Student: What surface does the binder cover on this target, an antitoxin subunit of a toxin-antitoxin system from Aquificales?

Target sequence: MKLLEENLKVSYLHLERLKTLSSDILQNNMLEKLEDFETIKTIDAFVYRFLKLQDYMGQKLFKNFLTSLGEDCDNLSFVDILDKLEKLNIIPSTDEWIQIRKLRNKLTHEYPDNISLVKDEIILAIEKIRNFEEVLRSISSYVKDRKLLDF

Starting binder sequence: SEEEKKLESATKNVEYLLEYIADDFEFIRFFRKRPEEIFDDLYREYIEDTLEEIREYFEELYKLFKNYPIPEELIEKFEKLKKEFEELTQ

Computed backbone of the complex, before any changes:
């Protein structure tokens, strides 16, 4: 339980930093200033935080959440973990989660050399922040409800 | 069988961990290519954190190799990535 609470705390910290960066990108029209060094640094921080949040959730939070429910994650593949979370309605679909990871990879392959082509991918990544937030809220609610039921 | 299901799951985990390591290599190369004018201590932090993540993935792979008869082709991919990691950390 303390490990799961720590995983949630770290995930929300990454999420809040990611939201701040996305707000800066949008409110300052940074996608129209992609040659500016400060813009490049902001977008790089966004890409880093996007990657960090998704990987942390998948490698730490999801496994520890299922372990707290009595699952033995040592024998589960990553896809098995996602399928269990889908059945619990924690994530909307396994396939969608995997596609979000492919998006982050595309950003790292294209970004330094093809900034104009990456604009749509950055916008899509900003839109996916809501998906991360919804998953975190679902896990938090599930933990809260189980604590109430353990009376 | 239950043992066949466990091996299948372990094999899929190896495949995903190898893919994650390869992705993290590309991420490190991405930040290392940044011009000196914008490359600061945060970029060093990004790279160092990613290297540590890769080390954690290697530790998970060693556990899987110890406990399951992983196919040789995946072991070969692992050895190739391990050599590449040594080059990245020189």
């Amino acid at each position: 339980m303390k490990l799961l609470e720590e995983n949630l705390k770290v995930s929300y910290l990454h999420l809040e930093r990611l939201k701040t960066l996305s707000s800066d990108i949008l409110q300052n029209n940074m996608l129209e200033k992609l040659e500016d060094f400060e813009t490049i640094k902001t977008i790089d921080a966004f890409v880093y935080r996007f990657l960090k949040l998704q990987d942390y959730m998948g490698q730490k939070l999801f496994k520890n959440f299922l372990t707290s429910l009595g699952e033995d994650c040592d024998n589960l593949s990553f896809v098995d973990i996602l399928d269990k979370l889908e059945k619990l309605n924690i994530i909307p679909s396994t396939d969608e989660w995997i596609q979000i990871r492919k998006l982050r990879n595309k950003l790292t392959h294209e970004y330094p050399d093809n900034i104009s082509l990456v604009k749509d991918e950055i916008i899509l990544a900003i839109e996916k922040i809501r998906n991360f937030e919804e998953v975190l809220r679902s896990i938090s609610s599930y933990v809260k409800d189980r604590k109430l039921l353990d009376f | 069988s239950e043992e066949e299901k466990k091996l299948e799951s372990a094999t899929k985990n190896v495949e995903y961990l190898l893919e994650y390591i390869a992705d993290d290599f590309e991420f490190i190369r991405f930040f290392r290519k940044r011009p000196e004018e914008i490359f600061d201590d945060l970029y060093r932090e990004y790279i160092e954190d990613t290297l540590e993540e890769i080390r954690e993935y290697f530790e998970e792979l060693y556990k899987l190799f110890k406990n399951y008869p992983i196919p040789e082709e995946l072991i070969e991919k692992f050895e190739k990535l391990k050599k590449e990691f040594e080059e990245l950390t020189q």

Tutor: A mostly helical face mixing hydrophobic and charged side chains. The binder's first helix runs from target N75 and F78 past R104 to Y111. Its loop and second helix cover the target helix bearing K41, D44 and Y48. All structures and binding effects here are computed predictions, not measurements.

Student: What happens with I38→A/Y43→D in the binder?

Tutor: The variant is predicted to bind far more weakly, and has no reliable pose. In the starting design, loop residue I38 rests against target F37, I40 and K41, while Y43 on the second helix touches K41 and hydrogen-bonds to D44. Alanine removes hydrophobic bulk and aspartate would put like charges together, so either could be responsible.

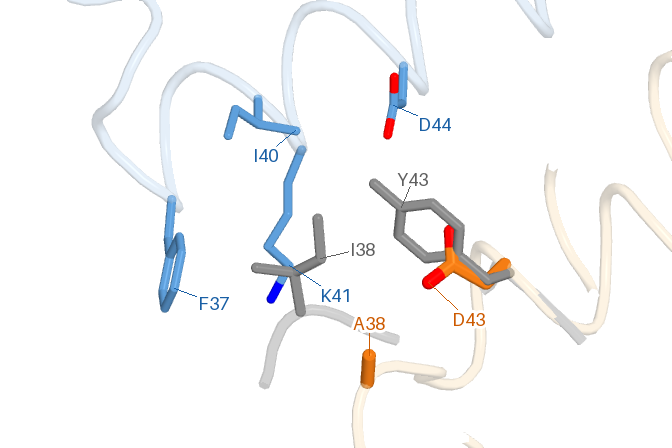
I38→A/Y43→D laid onto the parent's pose near target F37, I40, K41 and D44, with old side chains gray, new ones orange and target residues blue. Dashes in these pictures mark polar contacts in a single prediction; only those that persist from model to model count as bonds in the text.

Student: And F31→L/R34→E/E37→F?

Tutor: The modelled interface deteriorates sharply. Leucine loses the contacts that F31, on the first helix, makes with target D44 and Y48. In the loop, E34 replaces a salt bridge to D44 with likely repulsion, while the new phenylalanine touches target F37 just as the glutamate does. The first two changes look the likelier causes.

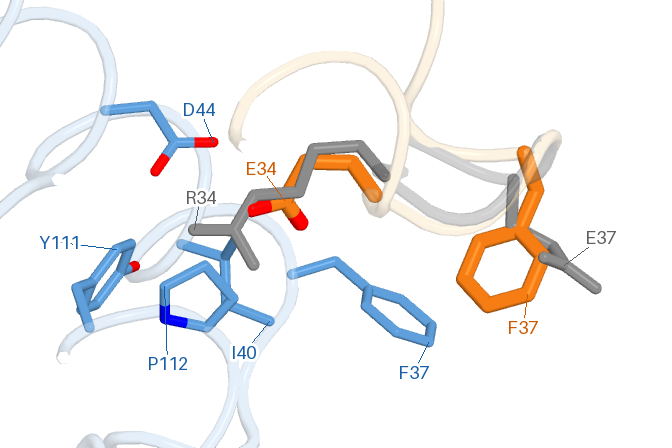
R34→E/E37→F, shown with target F37, I40, D44, Y111 and P112.

Student: What about F30→M/E37→L?

Tutor: Predicted binding is much weaker. M30 still meets target Y111 and P112, and L37 touches target F37 and K41. However, binder F31 loses target D44, and binder I38 loses F37 and I40. Perhaps a flexible methionine seats this end less well than a ring, though the loop change could also be to blame.

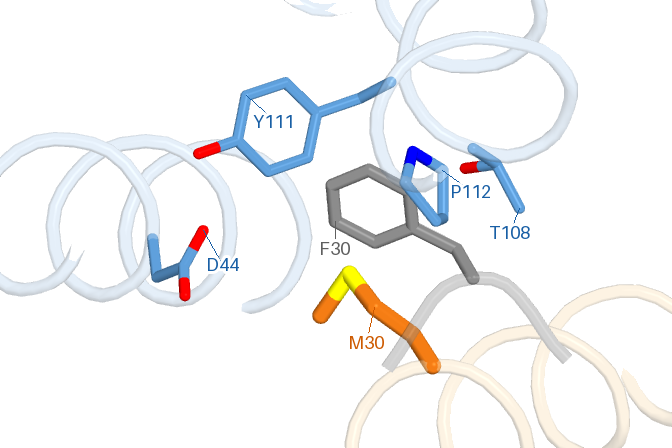
F30→M, with target D44, T108, Y111 and P112.

Student: What does L42→M do alone?

Tutor: The modelled interface improves. L42, on the second helix, has no consistent target contact, whereas methionine reaches target K41 and A45. Its longer, unbranched chain probably bridges a gap. Binder D24 and E53 also gain salt bridges to target K52. This variant becomes the parent sequence.

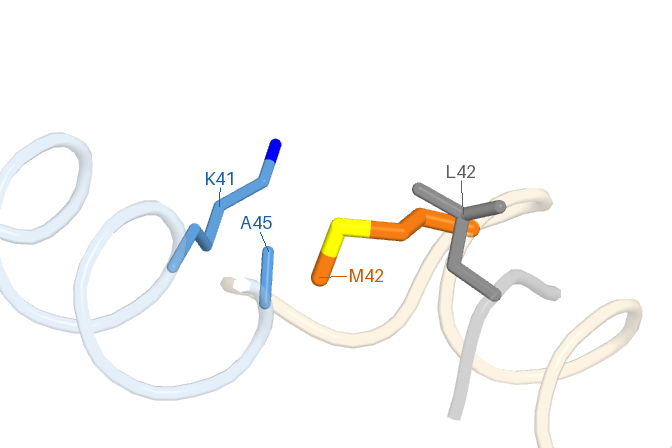
L42→M beside target K41 and A45.

Student: How does E26→D/F30→A/R34→K fare?

Tutor: It is predicted to bind more weakly than the parent sequence. D26 keeps the hydrogen bond to target H109, and K34 keeps the salt bridge to D44. A30 retains target P112 but loses Y111, so the missing ring is a plausible cause, though it is not tested alone.

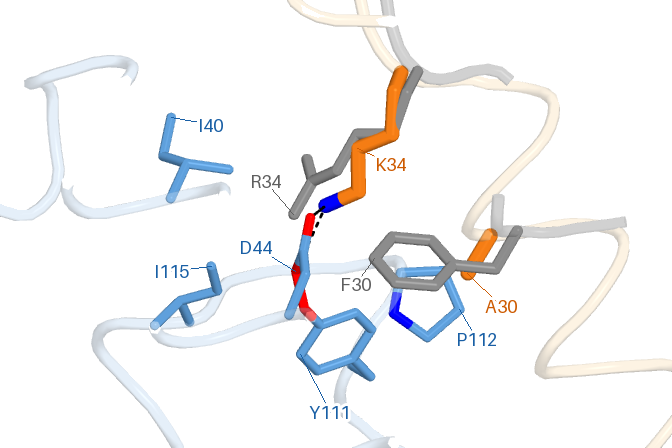
F30→A/R34→K among target I40, D44, Y111, P112 and I115.

Student: And S9→A/Y46→W?

Tutor: Predicted binding is about the same. On the first helix, alanine gives up serine's hydrogen bond to the target N75 backbone and lies against L76 and S77. On the second, tryptophan keeps target A45 and Y48 and adds D44, but binder M42 loses K41 and A45. Gains and losses may cancel, and the parent sequence stays.

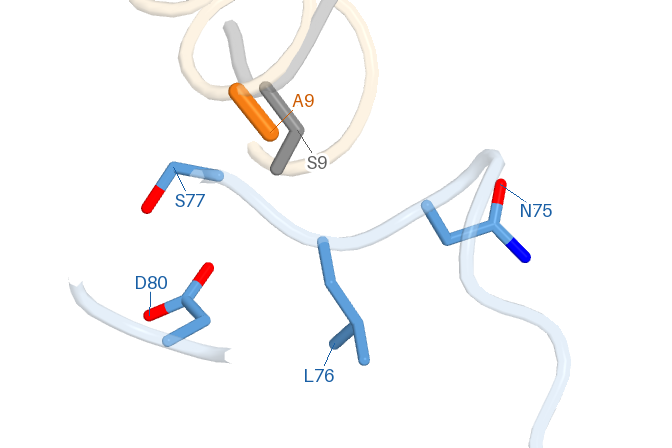
S9→A near target N75, L76, S77 and D80.

Student: What comes of E53→F?

Tutor: The modelled interface is essentially unchanged. This second-helix position trades a salt bridge with target K52 for ring contact with the same residue. Lysine offers both a charged tip and a hydrocarbon stem, which may be why either partner serves. The change is not kept.

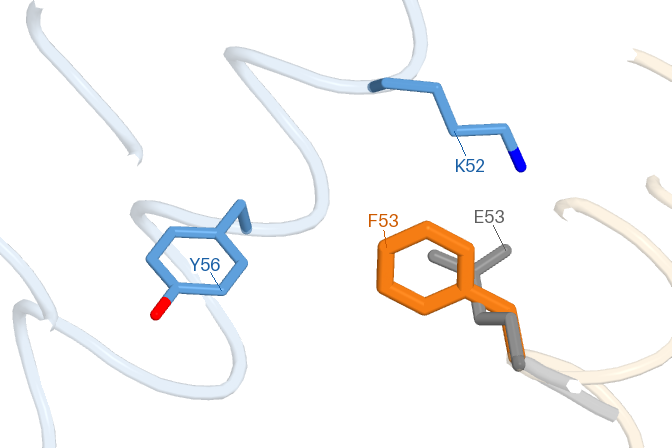
E53→F, with target K52 and Y56.

Student: What about S9→Y/R34→Y?

Tutor: Binding is predicted to weaken. Y9 touches target N75, L76 and S77 and hydrogen-bonds to D80. Y34 hydrogen-bonds to target D44, but the salt bridge is gone, and the binder's loop loses some contact with target F37 and K41. The lost charge pairing may outweigh what the rings add.

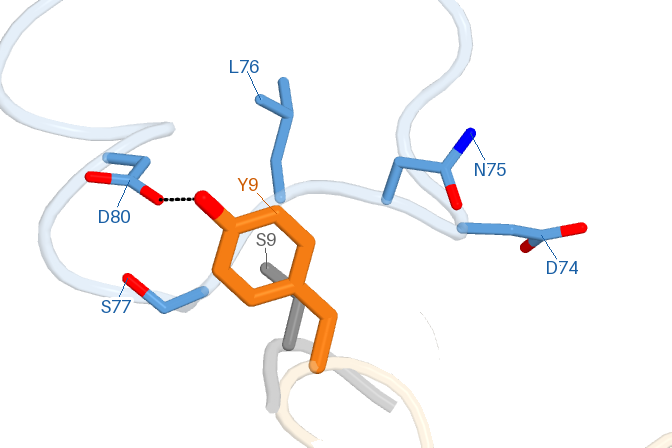
S9→Y alongside target D74, N75, L76, S77 and D80.

Student: And S9→A/Y16→L?

Tutor: This variant is predicted to bind more tightly. A9 again lies against target L76 and S77, and L16, further along the first helix, takes over tyrosine's contact with F78. Leucine may fit that ring better, and both new residues favor helices, but neither is tested alone. Both enter the parent sequence.

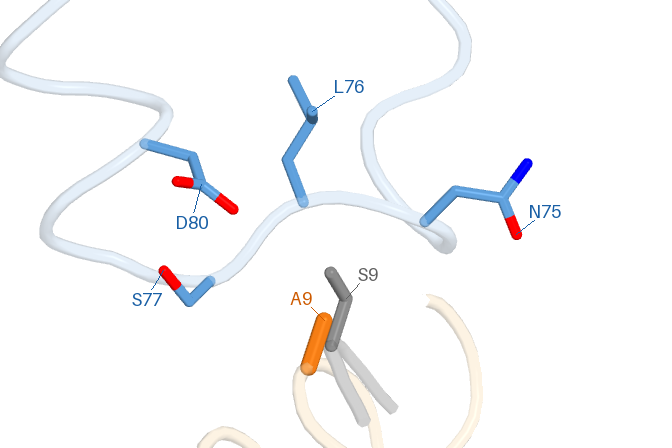
S9→A, shown with target N75, L76, S77 and D80.

Student: What is the effect of F31→Y/I38→F?

Tutor: The modelled interface deteriorates. Y31 keeps target Y48 but loses D44. F38 adds target I40 to the contacts with F37 and K41, while binder M42 loses A45. The added hydroxyl or the bulkier loop residue may disturb a close fit.

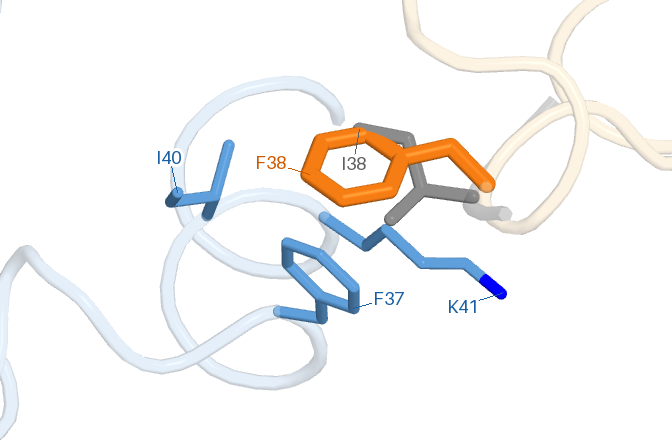
I38→F next to target F37, I40 and K41.

Student: How about E19→D/D23→S/Y46→F?

Tutor: There is no appreciable change in predicted binding. On the first helix, the shorter D19 only grazes target R101, losing a salt bridge, and S23 replaces the salt bridge to R104 with hydrogen bonds to R104 and T108. F46 keeps tyrosine's contacts with target A45 and Y48, suggesting that the hydroxyl is dispensable. The parent sequence stays.

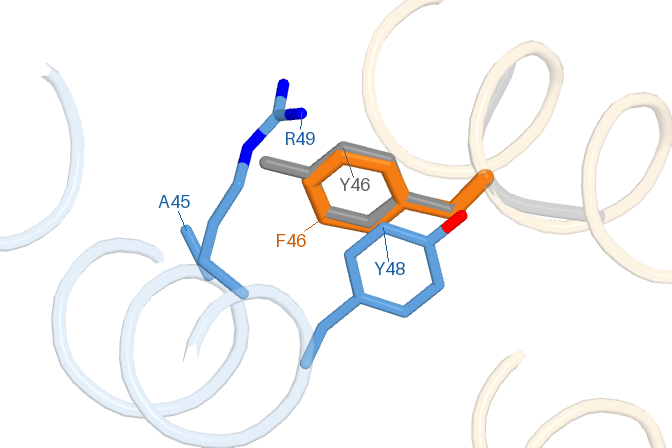
Y46→F with target A45, Y48 and R49.

Student: And L16→I?

Tutor: Weaker binding is predicted. Both isomers touch target F78, so the contacts do not explain it. Isoleucine branches closer to the backbone, which may suit the helix or the fit against that ring less well.

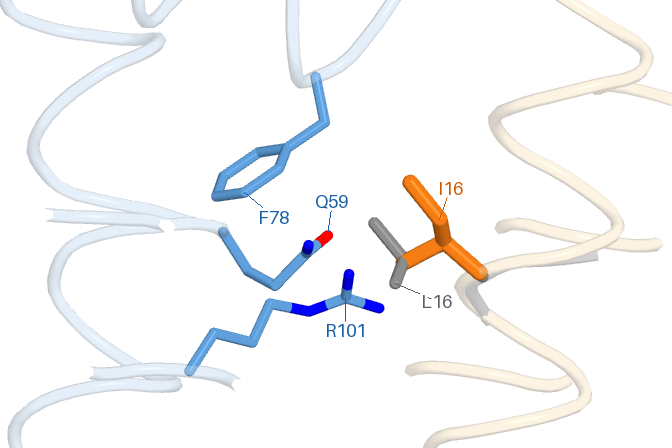
L16→I among target Q59, F78 and R101.

Student: What does Y43→K do?

Tutor: The variant is predicted to bind more weakly. Lysine forms a salt bridge with target D44 but loses tyrosine's contact with K41, and binder I38, D40 and M42 all lose K41 too. The ring probably organizes this cluster, and a positive charge may push K41 away.

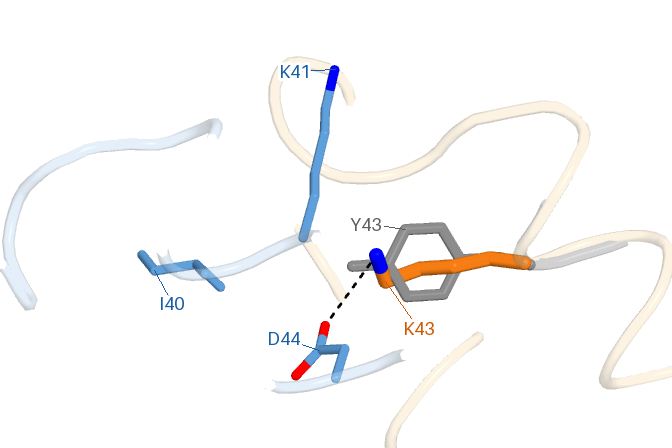
Y43→K beside target I40, K41 and D44.

Student: What about D23→W/D40→W?

Tutor: The modelled interface deteriorates severely, leaving no dependable pose. In the parent sequence, D23 forms a salt bridge with target R104, and loop residue D40 forms one with K41. Since the variant with serine at 23 holds up, tryptophan's bulk or the loss of D40 seems likelier to matter than the charge at 23.

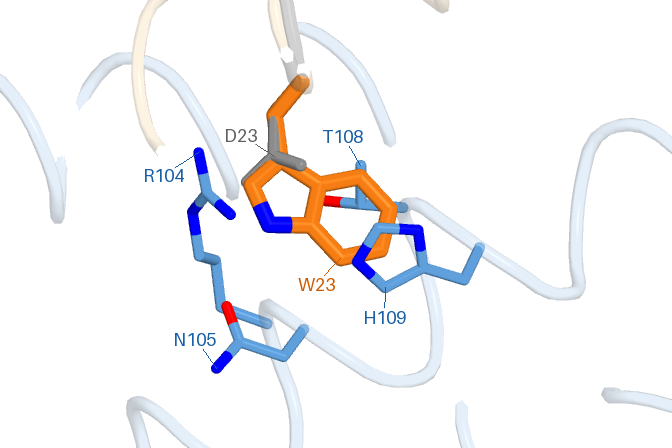
D23→W laid onto the parent's pose near target R104, N105, T108 and H109.

Student: And E26→I/Y46→F/F58→L?

Tutor: Tighter binding is predicted. I26 gives up the hydrogen bond to target H109 and only brushes T108, H109 and P112. F46 keeps target A45 and Y48 and adds R49, while binder T50 gains a hydrogen bond to Y48. Position 58, on the second helix, has no lasting target contact either way. The fit around Y48 may help, but Y46→F also appears in a variant with no gain, so the cause is uncertain. All three join the parent sequence.

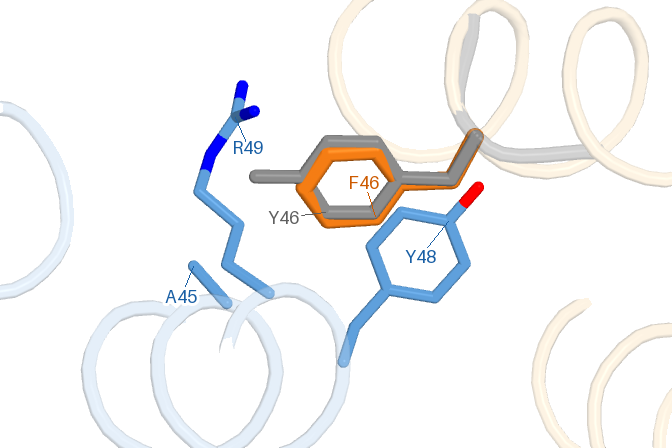
Y46→F, shown with target A45, Y48 and R49.

Student: How does L16→G/F31→K/E56→R fare?

Tutor: It is predicted to bind far more weakly. Position 16 loses target F78, position 31 loses D44 and Y48, and position 56, on the second helix, loses its salt bridge to K60. Binder F27 also loses target V47, T108 and P112. Glycine tends to destabilize helices, lysine lacks the flat ring, and arginine would repel K60, so each could contribute.

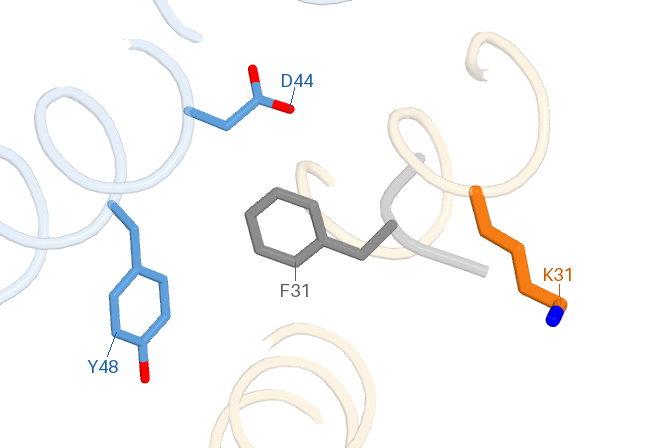
F31→K near target D44 and Y48.

Student: Which design comes out best overall?

Tutor: The one carrying S9→A/Y16→L/E26→I/L42→M/Y46→F/F58→L. It is predicted to bind much more tightly than the starting design, with a confidently modelled interface.

Final binder sequence: SEEEKKLEAATKNVELLLEYIADDFIFIRFFRKRPEEIFDDMYREFIEDTLEEIREYLEELYKLFKNYPIPEELIEKFEKLKKEFEELTQ

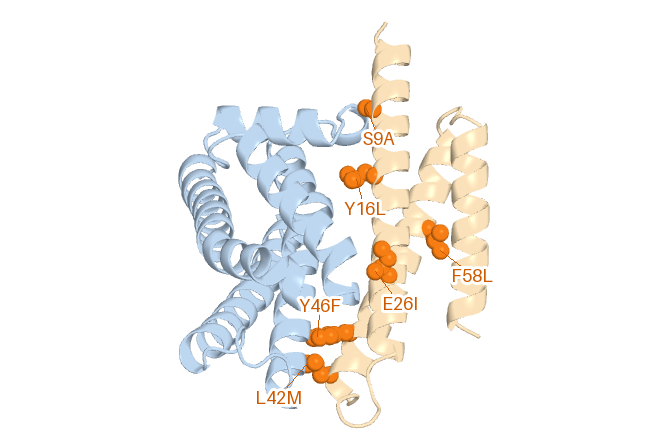
The final complex, with the target pale blue, the binder pale orange and side chains that differ from the start as orange spheres.

Student: So what does this target want from a binder?

Tutor: The predictions favor an aromatic center: binder F30 against target Y111 and P112, F31 against D44 and Y48, and Y43 across K41 and D44. Binder F27, never varied, sits against target V47, L51 and T108. Around these they favor well-fitted nonpolar side chains: methionine at 42 reaching target K41 and A45, leucine rather than isoleucine at 16 against F78, and, with less certainty, I38 and A9.

The favored design also pairs charges: binder R34 with target D44, D40 with K41, and E56 with K60. Positions 19, 23, 46 and 53 appear more tolerant.

The predictions argue against replacing Y43 with a charged residue. From variants with several changes, they also caution against replacing F30 or F31, reversing the charge at 34 or 56, and putting glycine at 16 or tryptophan at 23 and 40. A new salt bridge or a bigger ring does not ensure a predicted gain, especially when neighboring contacts are lost.